Q: Which surface of the target, a BLUF domain protein from Methylobacterium, does this 64-residue minibinder cover?

The target is: MEGSLLYVSRRMSSDVEIRNIVETSLARNAQLGITGALVASRERFAQILEGSRAAVDALMDSIRRDRRHAGVEVLVYDDIDRRRFADWTLAYSGASVFVDGLIGTLTERATPLPHRGDVHRLIQAIGELARARIWRPGKLGPP

The starting binder is: SHRKLNKRETAEFFEAAHARMAADPAFGGDAGQLAAIKRLLQRMVASMDPDEGFTVDDLERILN

A model of the two together, with the target as the first chain:
């Protein structure tokens, strides 16, 4: 049974720590068959994880213990027939007030009682950021 | 303000805000980032139910 999980959290990590998170996530998630996308904004993380329920649950235990963020809140965890993402990627890392404000506002509107429209908007925003390579930091192949 | 903007009003707000972002070199976005922001804002409007609304505070937080 495959699932799709969206969580948000408060960022407690430096830019150097983000690079380390991404490096370990790329290898680990490929090994576990997990696809999805991470957004690392000024003050927030938001992440979609897709995979077997067993793999996602085990990964979430590790994520909840990670001191590089706090206040992990799962907004949705559904069974899925098809994945949204072909692989796992860093969809965004940066200081954009727009990205941080978007994540924060949609999270606030979706809690404590989930508003399905706002959860869906957040999922779609993360997907759009993942598809737009212009948000990604760091060194991609030539140039 | 706690007044909710309807779908048309939200779209107008987003268009004006995007124009300000495009005109402001301090915003730091290139043409690709501005286009991606426009697509995100358009998708948000498209997802609104007819009687749904964002407050002005919600919209300002997004666009800060």
């Amino acid at each position: 049974m495959e699932g799709s999980l969206l969580y948000v959290s408060r960022r407690m990590s430096s830019d150097v720590e983000i690079r380390n998170i991404v490096e370990t996530s790329l290898a680990r998630n490929a090994q576990l068959g997990i696809t999805g996308a991470l957004v690392a904004s000024r003050e927030r993380f938001a992440q979609i994880l897709e995979g077997s329920r067993a793999a996602v649950d085990a990964l979430m235990d590790s994520i909840r213990r990670d001191r590089r963020h706090a206040g992990v809140e799962v907004l949705v965890y559904d069974d899925i027939d098809r994945r949204r993402f072909a692989d796992w990627t860093l969809a965004y890392s940066g200081a954009s007030v727009f990205v941080d404000g978007l994540i924060g506002t949609l999270t606030e509107r979706a809690t404590p009682l989930p508003h399905r429209g706002d959860v869906h908007r957040l999922i779609q925003a993360i997907g759009e950021l993942a598809r737009a390579r212009i948000w990604r930091p760091g060194k991609l192949g030539p140039p | 303000s706690h007044r909710k903007l309807n779908k048309r009003e939200t779209a107008e707000f987003f268009e004006a805000a995007h124009a300000r972002m495009a005109a402001d070199p301090a915003f730091g976005g290139d043409a690709g980032q501005l286009a991606a922001i426009k697509r995100l804002l358009q998708r948000m409007v498209a997802s609104m139910d007819p009687d749904e609304g964002f407050t002005v505070d919600d919209l300002e937080r997004i666009l800060n």

A: It covers a mostly helical face, where the target's F98, L102 and A125 form a hydrophobic patch, alongside charged R109, R121 and E128 and a loop bearing I134 and W135. All structures and outcomes here are computed predictions, with no binding measurements behind them.

Q: Do A to Y at position 36, L to G at position 40 and M to L at position 48 together undermine the starting binder?

A: Yes, predicted binding falls sharply. In the binder's second helix, A36 originally rests on target W135, and L40 on target F98, A125 and E128; loop residue M48 grazes target R121. The variant cannot be placed reliably. Glycine may remove packing and loosen the helix, but no swap can be blamed alone.

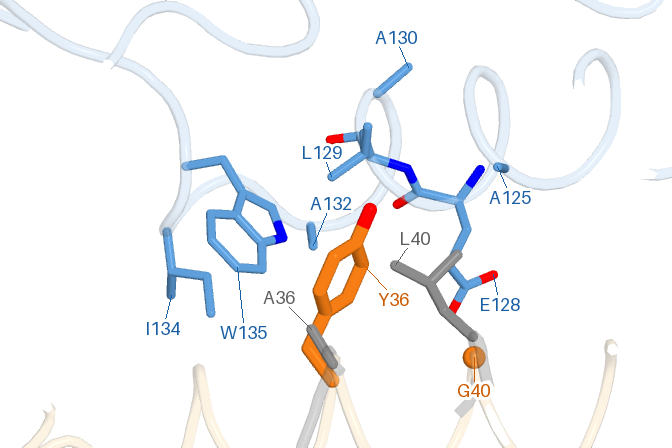
L to G at position 40 and A to Y at position 36 are overlaid on the earlier pose, with old side chains gray, new ones orange and target residues, including A125, E128 and W135, blue. The close-ups each come from a single predicted structure, whose polar contacts are dashed; some don't hold up in repeat predictions, and the text doesn't count them.

Q: How does F to V at position 54 alter the interaction?

A: The modelled interaction is diminished. The binder's loop residue F54 lies against target R109 and R121. Valine yields no dependable pose, and may be too small to span those arginines.

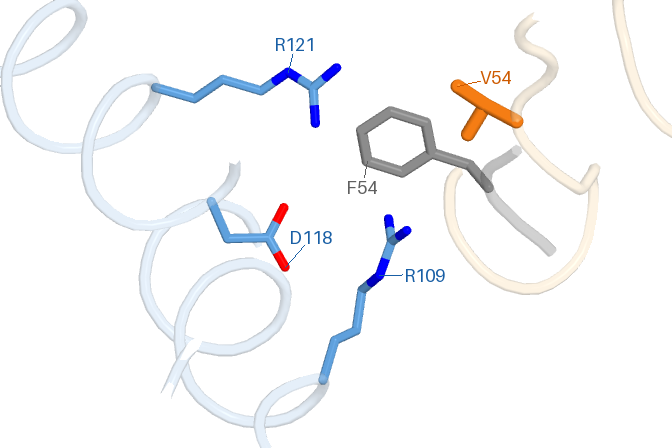
F to V at position 54 is shown with target R109, D118 and R121.

Q: Would R to P at position 43 make a stronger or weaker binder?

A: Weaker, by prediction. Binder R43 forms a salt bridge with target E128. The variant's placement is uncertain, but proline removes the charge and probably distorts the second helix.

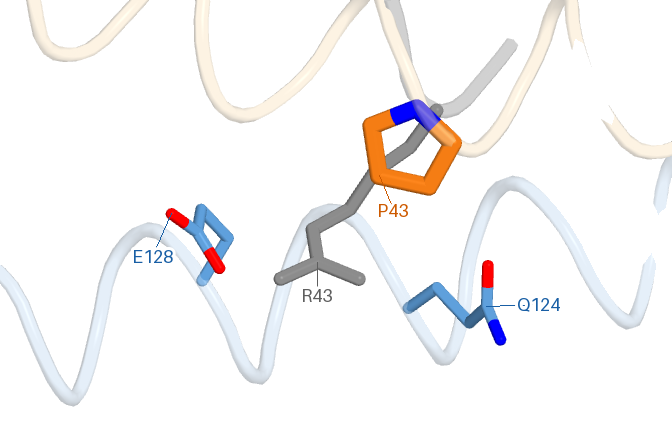
R to P at position 43 is overlaid on the earlier pose, near target Q124 and E128.

Q: Is E to Q at position 52 likely to harm binding?

A: Yes, harm is expected. From its loop, binder E52 pairs with target R109 and R121, despite the target's nearby D118. Glutamine is similar in size but neutral and gives no trustworthy pose, suggesting that the charge matters.

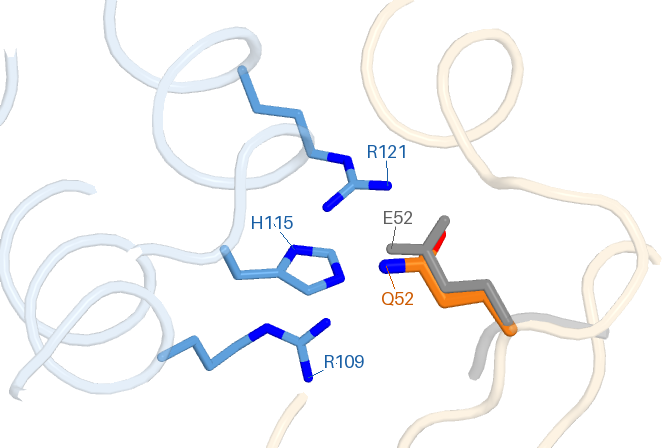
E to Q at position 52 is overlaid on the earlier pose, near target R109, H115 and R121.

Q: Does L to W at position 40 undermine what already works?

A: Yes, it undermines predicted binding. Binder L40 fits among target F98, A125 and E128. Tryptophan is plausibly too bulky there, though no reliable structure shows this.

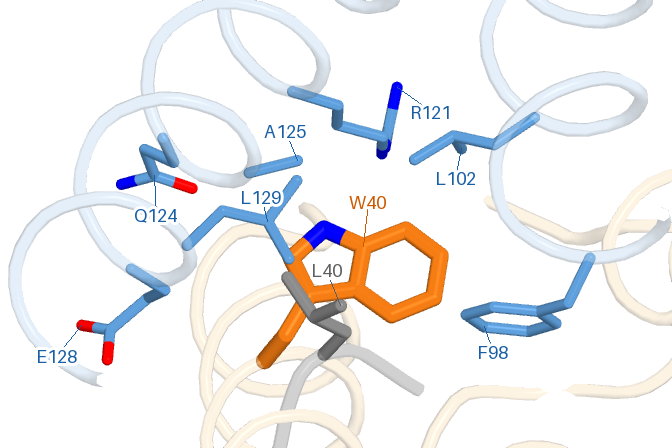
L to W at position 40 is shown with target F98, A125 and E128.

Q: What is the effect of A to E at position 36, L to V at position 40 and D to L at position 58?

A: The computed interaction is diminished. These swaps alter two packing residues and remove the acid in the binder's third helix that pairs with target R109. The new arrangement is unresolved, as is each swap's share.

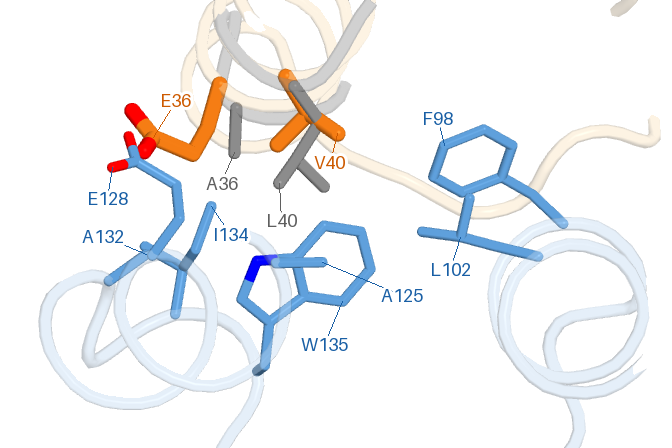
L to V at position 40 and A to E at position 36 are overlaid on the earlier pose, near target F98, E128 and W135.

Q: With A to V at position 36, is the binder stronger or weaker?

A: Stronger in the prediction, making this the best design so far. Alanine touches target W135, whereas valine nestles against target A132 and I134. A little more hydrophobic bulk seems to fill the space where the target's helix gives way to loop.

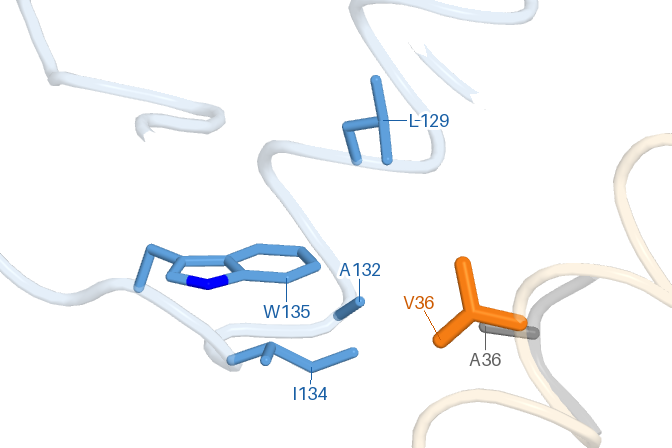
A to V at position 36 is shown with target A132, I134 and W135.

Q: With V36 carried forward, is M to E at position 44 harmful?

A: Yes, it is predicted to be very harmful. Binder M44 packs against target L102. Glutamate instead forms salt bridges with target R116 and R121 in a shifted pose. Other contacts appear, but binder V36 loses target A132, and binder L40 loses target E128. The new pairings apparently cannot replace the original packing.

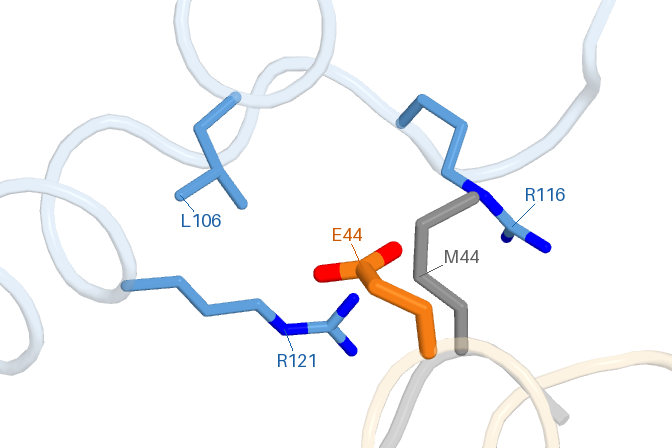
M to E at position 44 is shown near target L106, R116 and R121, with the old binder overlaid on the new pose.

Q: Does R to A at position 39 undermine the best design so far?

A: Yes, severely, according to the prediction. Binder R39 both leans on target E128 and pairs with its charge, while alanine holds no lasting contact. A new hydrogen bond between binder D58 and target T105 seems poor compensation.

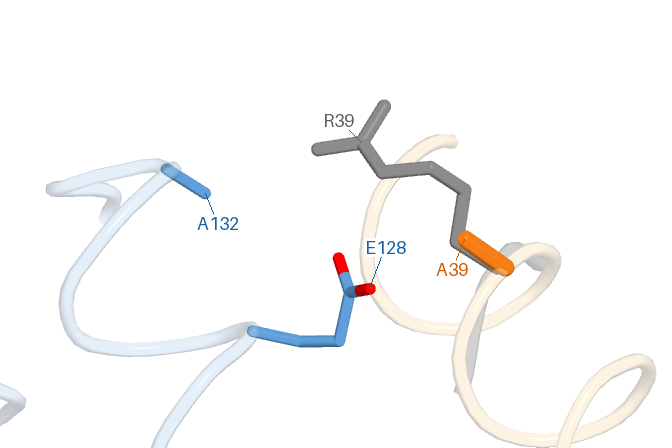
R to A at position 39 is shown with target E128 and A132.

Q: How do V to M at position 36, S to Q at position 47 and L to F at position 63 change the interaction?

A: It is greatly diminished in the model. Beforehand, binder V36 meets target A132 and I134, S47 hydrogen-bonds to target R121, and L63 touches target F98. Three larger side chains may crowd the interface, but without a credible pose the cause stays open.

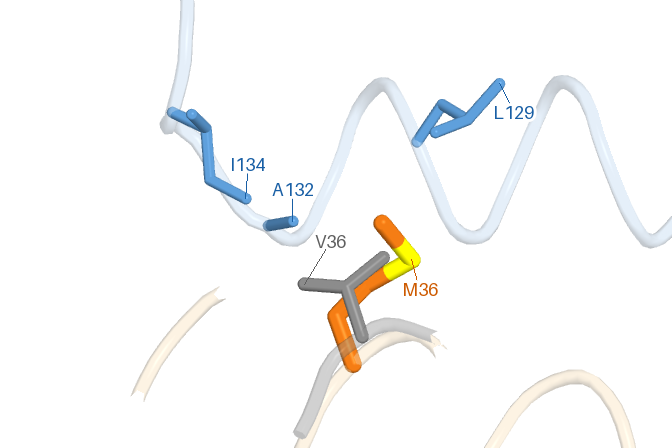
V to M at position 36 is overlaid on the earlier pose, near target L129, A132 and I134.

Q: Would V to I at position 36, S to N at position 47 and F to L at position 54 strengthen or weaken binding?

A: They are predicted to weaken it greatly. Though conservative, the swaps change side chains that meet target A132, I134, R109 and R121. No clear placement emerges, and their effects cannot be separated.

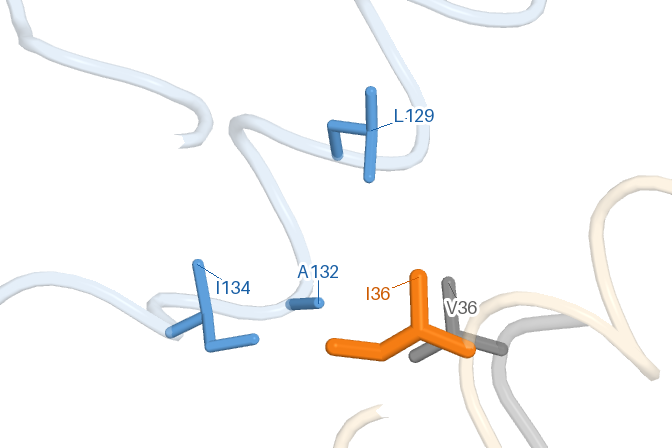
V to I at position 36 is shown with target L129, A132 and I134.

Q: Is L to I at position 40 likely to hurt?

A: No, it is expected to help, and it is kept. Isoleucine retains target F98, A125 and E128 while trading L102 for L129. Binder V36 also reaches target L129, and binder M44 reaches target R121. Since size is unchanged, the benefit probably comes from shape.

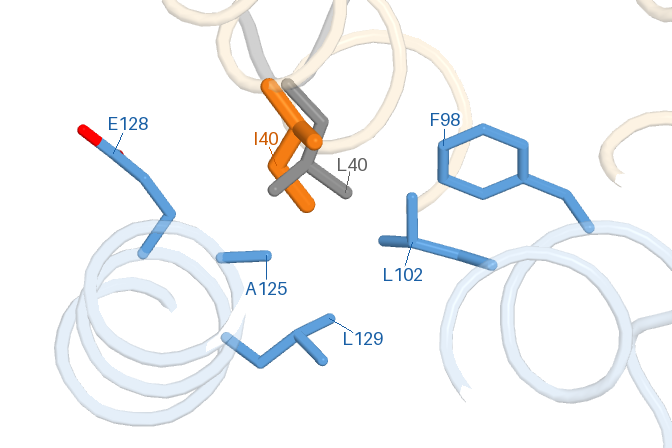
L to I at position 40 is shown with target F98, L102, A125, E128 and L129.

Q: Does L to T at position 63 undermine that design?

A: No, it builds on it in the prediction and is carried forward. Leucine, in the third helix, now only brushes target V97 and F98, and threonine makes no persistent contact. Elsewhere, binder V36, R39 and I40 gain packing with target W135, E128 and L102 respectively, while contacts with target L129, A125 and R121 are lost. This exchange does not clearly explain the gain.

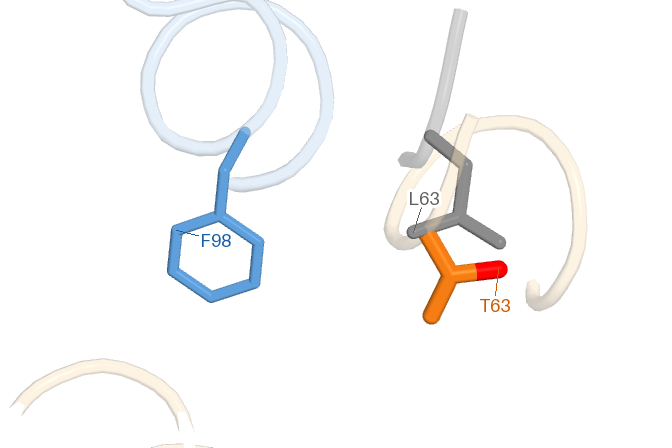
L to T at position 63 is shown with target F98.

Q: What does L to M at position 41 do to the interaction?

A: It leaves the predicted interaction about the same, so L41 stays. Both side chains reach target F98 from the second helix, which suggests that either hydrophobic residue serves.

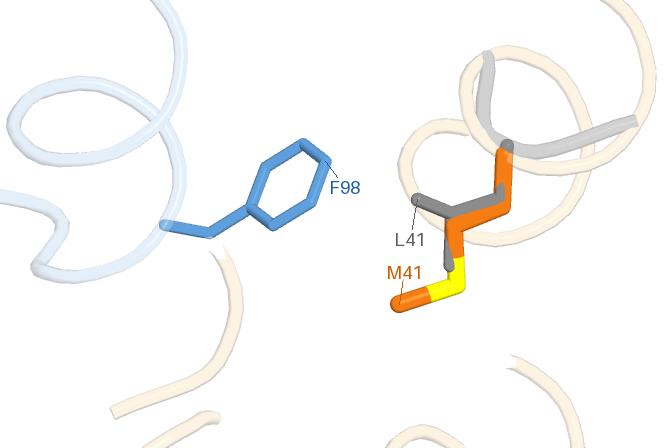
L to M at position 41 is shown with target F98.

Q: Is the binder stronger or weaker with Q to F at position 33, S to W at position 47 and F to Q at position 54?

A: Much weaker, as modelled. Binder Q33 ordinarily lies against target I134 and W135, while S47 and F54 both engage target R121. The variant has no convincing pose, and this round cannot show which change costs most.

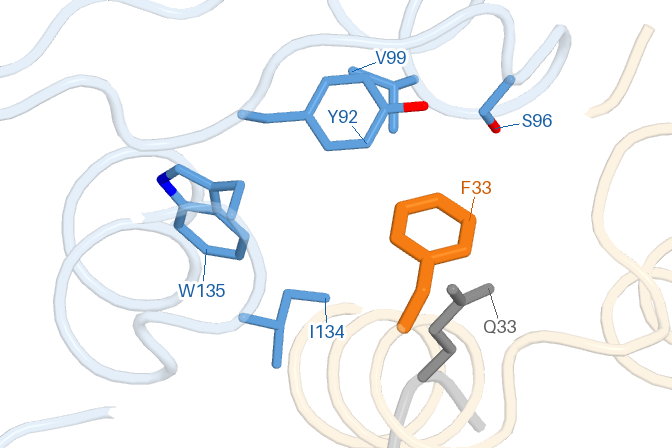
Q to F at position 33 is shown with target S96, I134 and W135.

Q: Is S to W at position 47 harmful by itself?

A: Yes, predicted binding drops. Serine's hydrogen bond to target R121 gives way to packing against target H120. Binder I40 trades target L102 for A125, and binder M44 gains target R121. A small polar group appears more useful here than a large ring.

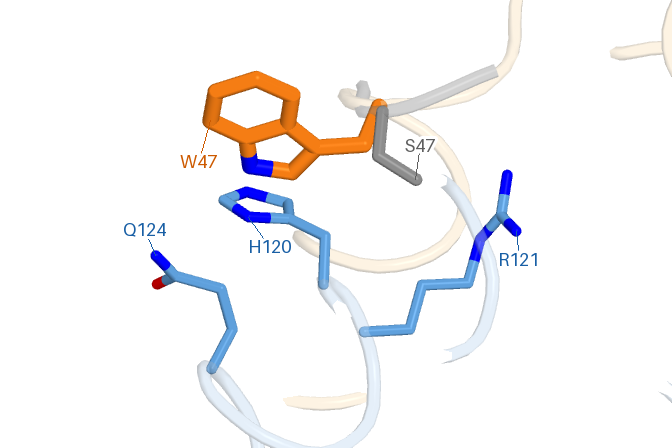
S to W at position 47 is shown with target H120, R121 and Q124.

Q: Does F to W at position 54 undermine the best design so far?

A: No, it is predicted to keep pace, and F54 stays. Either ring lies against target R109 and R121. Given valine's result, a broad aromatic face probably suits these arginines.

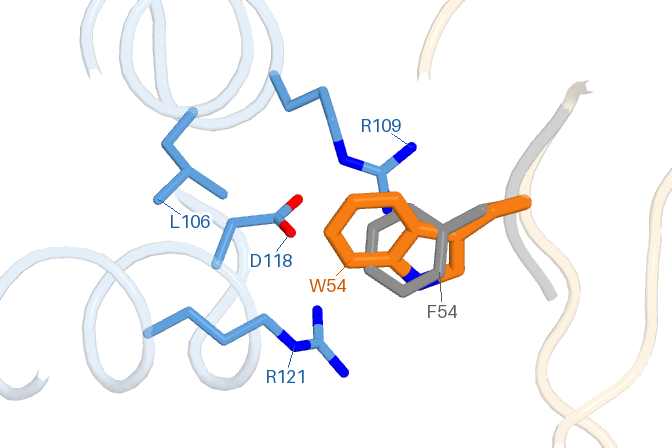
F to W at position 54 is shown with target R109 and R121.

Q: How do G to Y at position 29, G to T at position 53 and D to E at position 58 alter the interaction?

A: The computed interaction is enhanced, and all three are kept. In the binder's loops, where the glycines offer little contact, Y29 hydrogen-bonds to target S96 and rests on target P142, and T53 makes a backbone hydrogen bond with target R109. Binder E58 keeps aspartate's contact with target T105 and salt bridge to R109, adding packing against that arginine. Binder S47 gains a backbone hydrogen bond with target R121, and E52 regains its salt bridge to target R109. No single swap can take the credit.

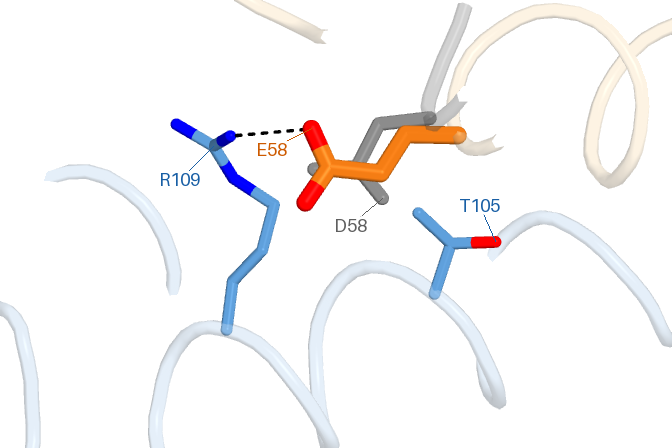
D to E at position 58 is shown with target T105 and R109.

Q: Are E to M at position 52, F to M at position 54 and N to Y at position 64 likely to harm binding?

A: Yes, a large loss is predicted. The methionines merely skim target R121 and R109, replacing salt bridges and aromatic packing, and binder S47 and T53 lose their backbone hydrogen bonds. Binder position 64 hardly reaches target V97 either way. The loosened hold on the arginines is a plausible cause, though no swap is isolated.

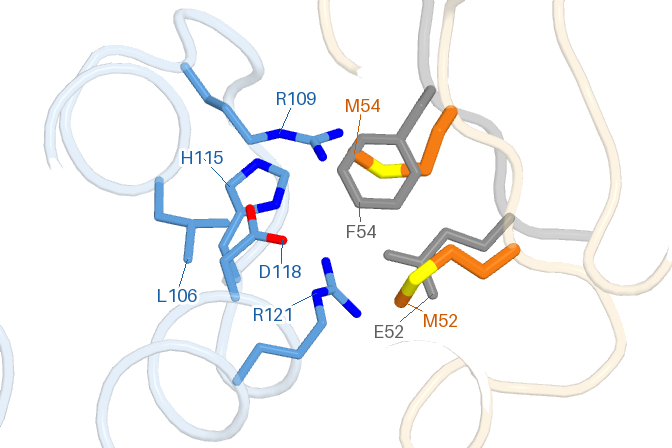
E to M at position 52 and F to M at position 54 are shown with target R109, D118 and R121.

Q: Which design ranks highest overall?

A: The one carrying Y29, V36, I40, T53, E58 and T63, which is predicted to bind far better than the start, with a confidently modelled interface.

Its sequence is: SHRKLNKRETAEFFEAAHARMAADPAFGYDAGQLAVIKRILQRMVASMDPDETFTVDELERITN

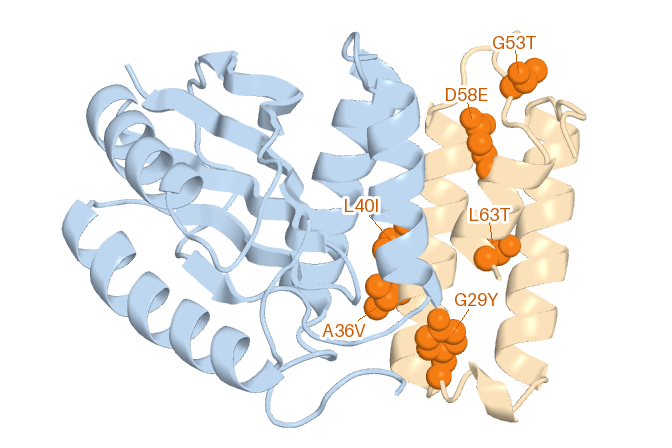
The whole final complex is shown with the target pale blue, the binder pale orange and side chains that differ from the start as orange spheres.

Q: What does this target want from a binder?

A: The predictions favor a hydrophobic core of moderate size: binder V36 against target A132, I134 and W135, I40 against target F98, A125 and L129, and I37, L41, M44 and I62 over target F98 and L102.

Around it they favor complementary charges, with binder R39 and R43 facing target E128, and binder E52 and E58 facing the target's R109 and R121 patch. That patch also appears to want an aromatic ring at binder position 54 and a small hydrogen-bonding residue at 47. Binder Y29, T53 and E58 are supported only as a set, and T63 without a clear structural reason.

The predictions argue against tryptophan at binder positions 40 and 47, proline at 43, glutamate at 44, valine at 54, and removing the charge at 39 or 52.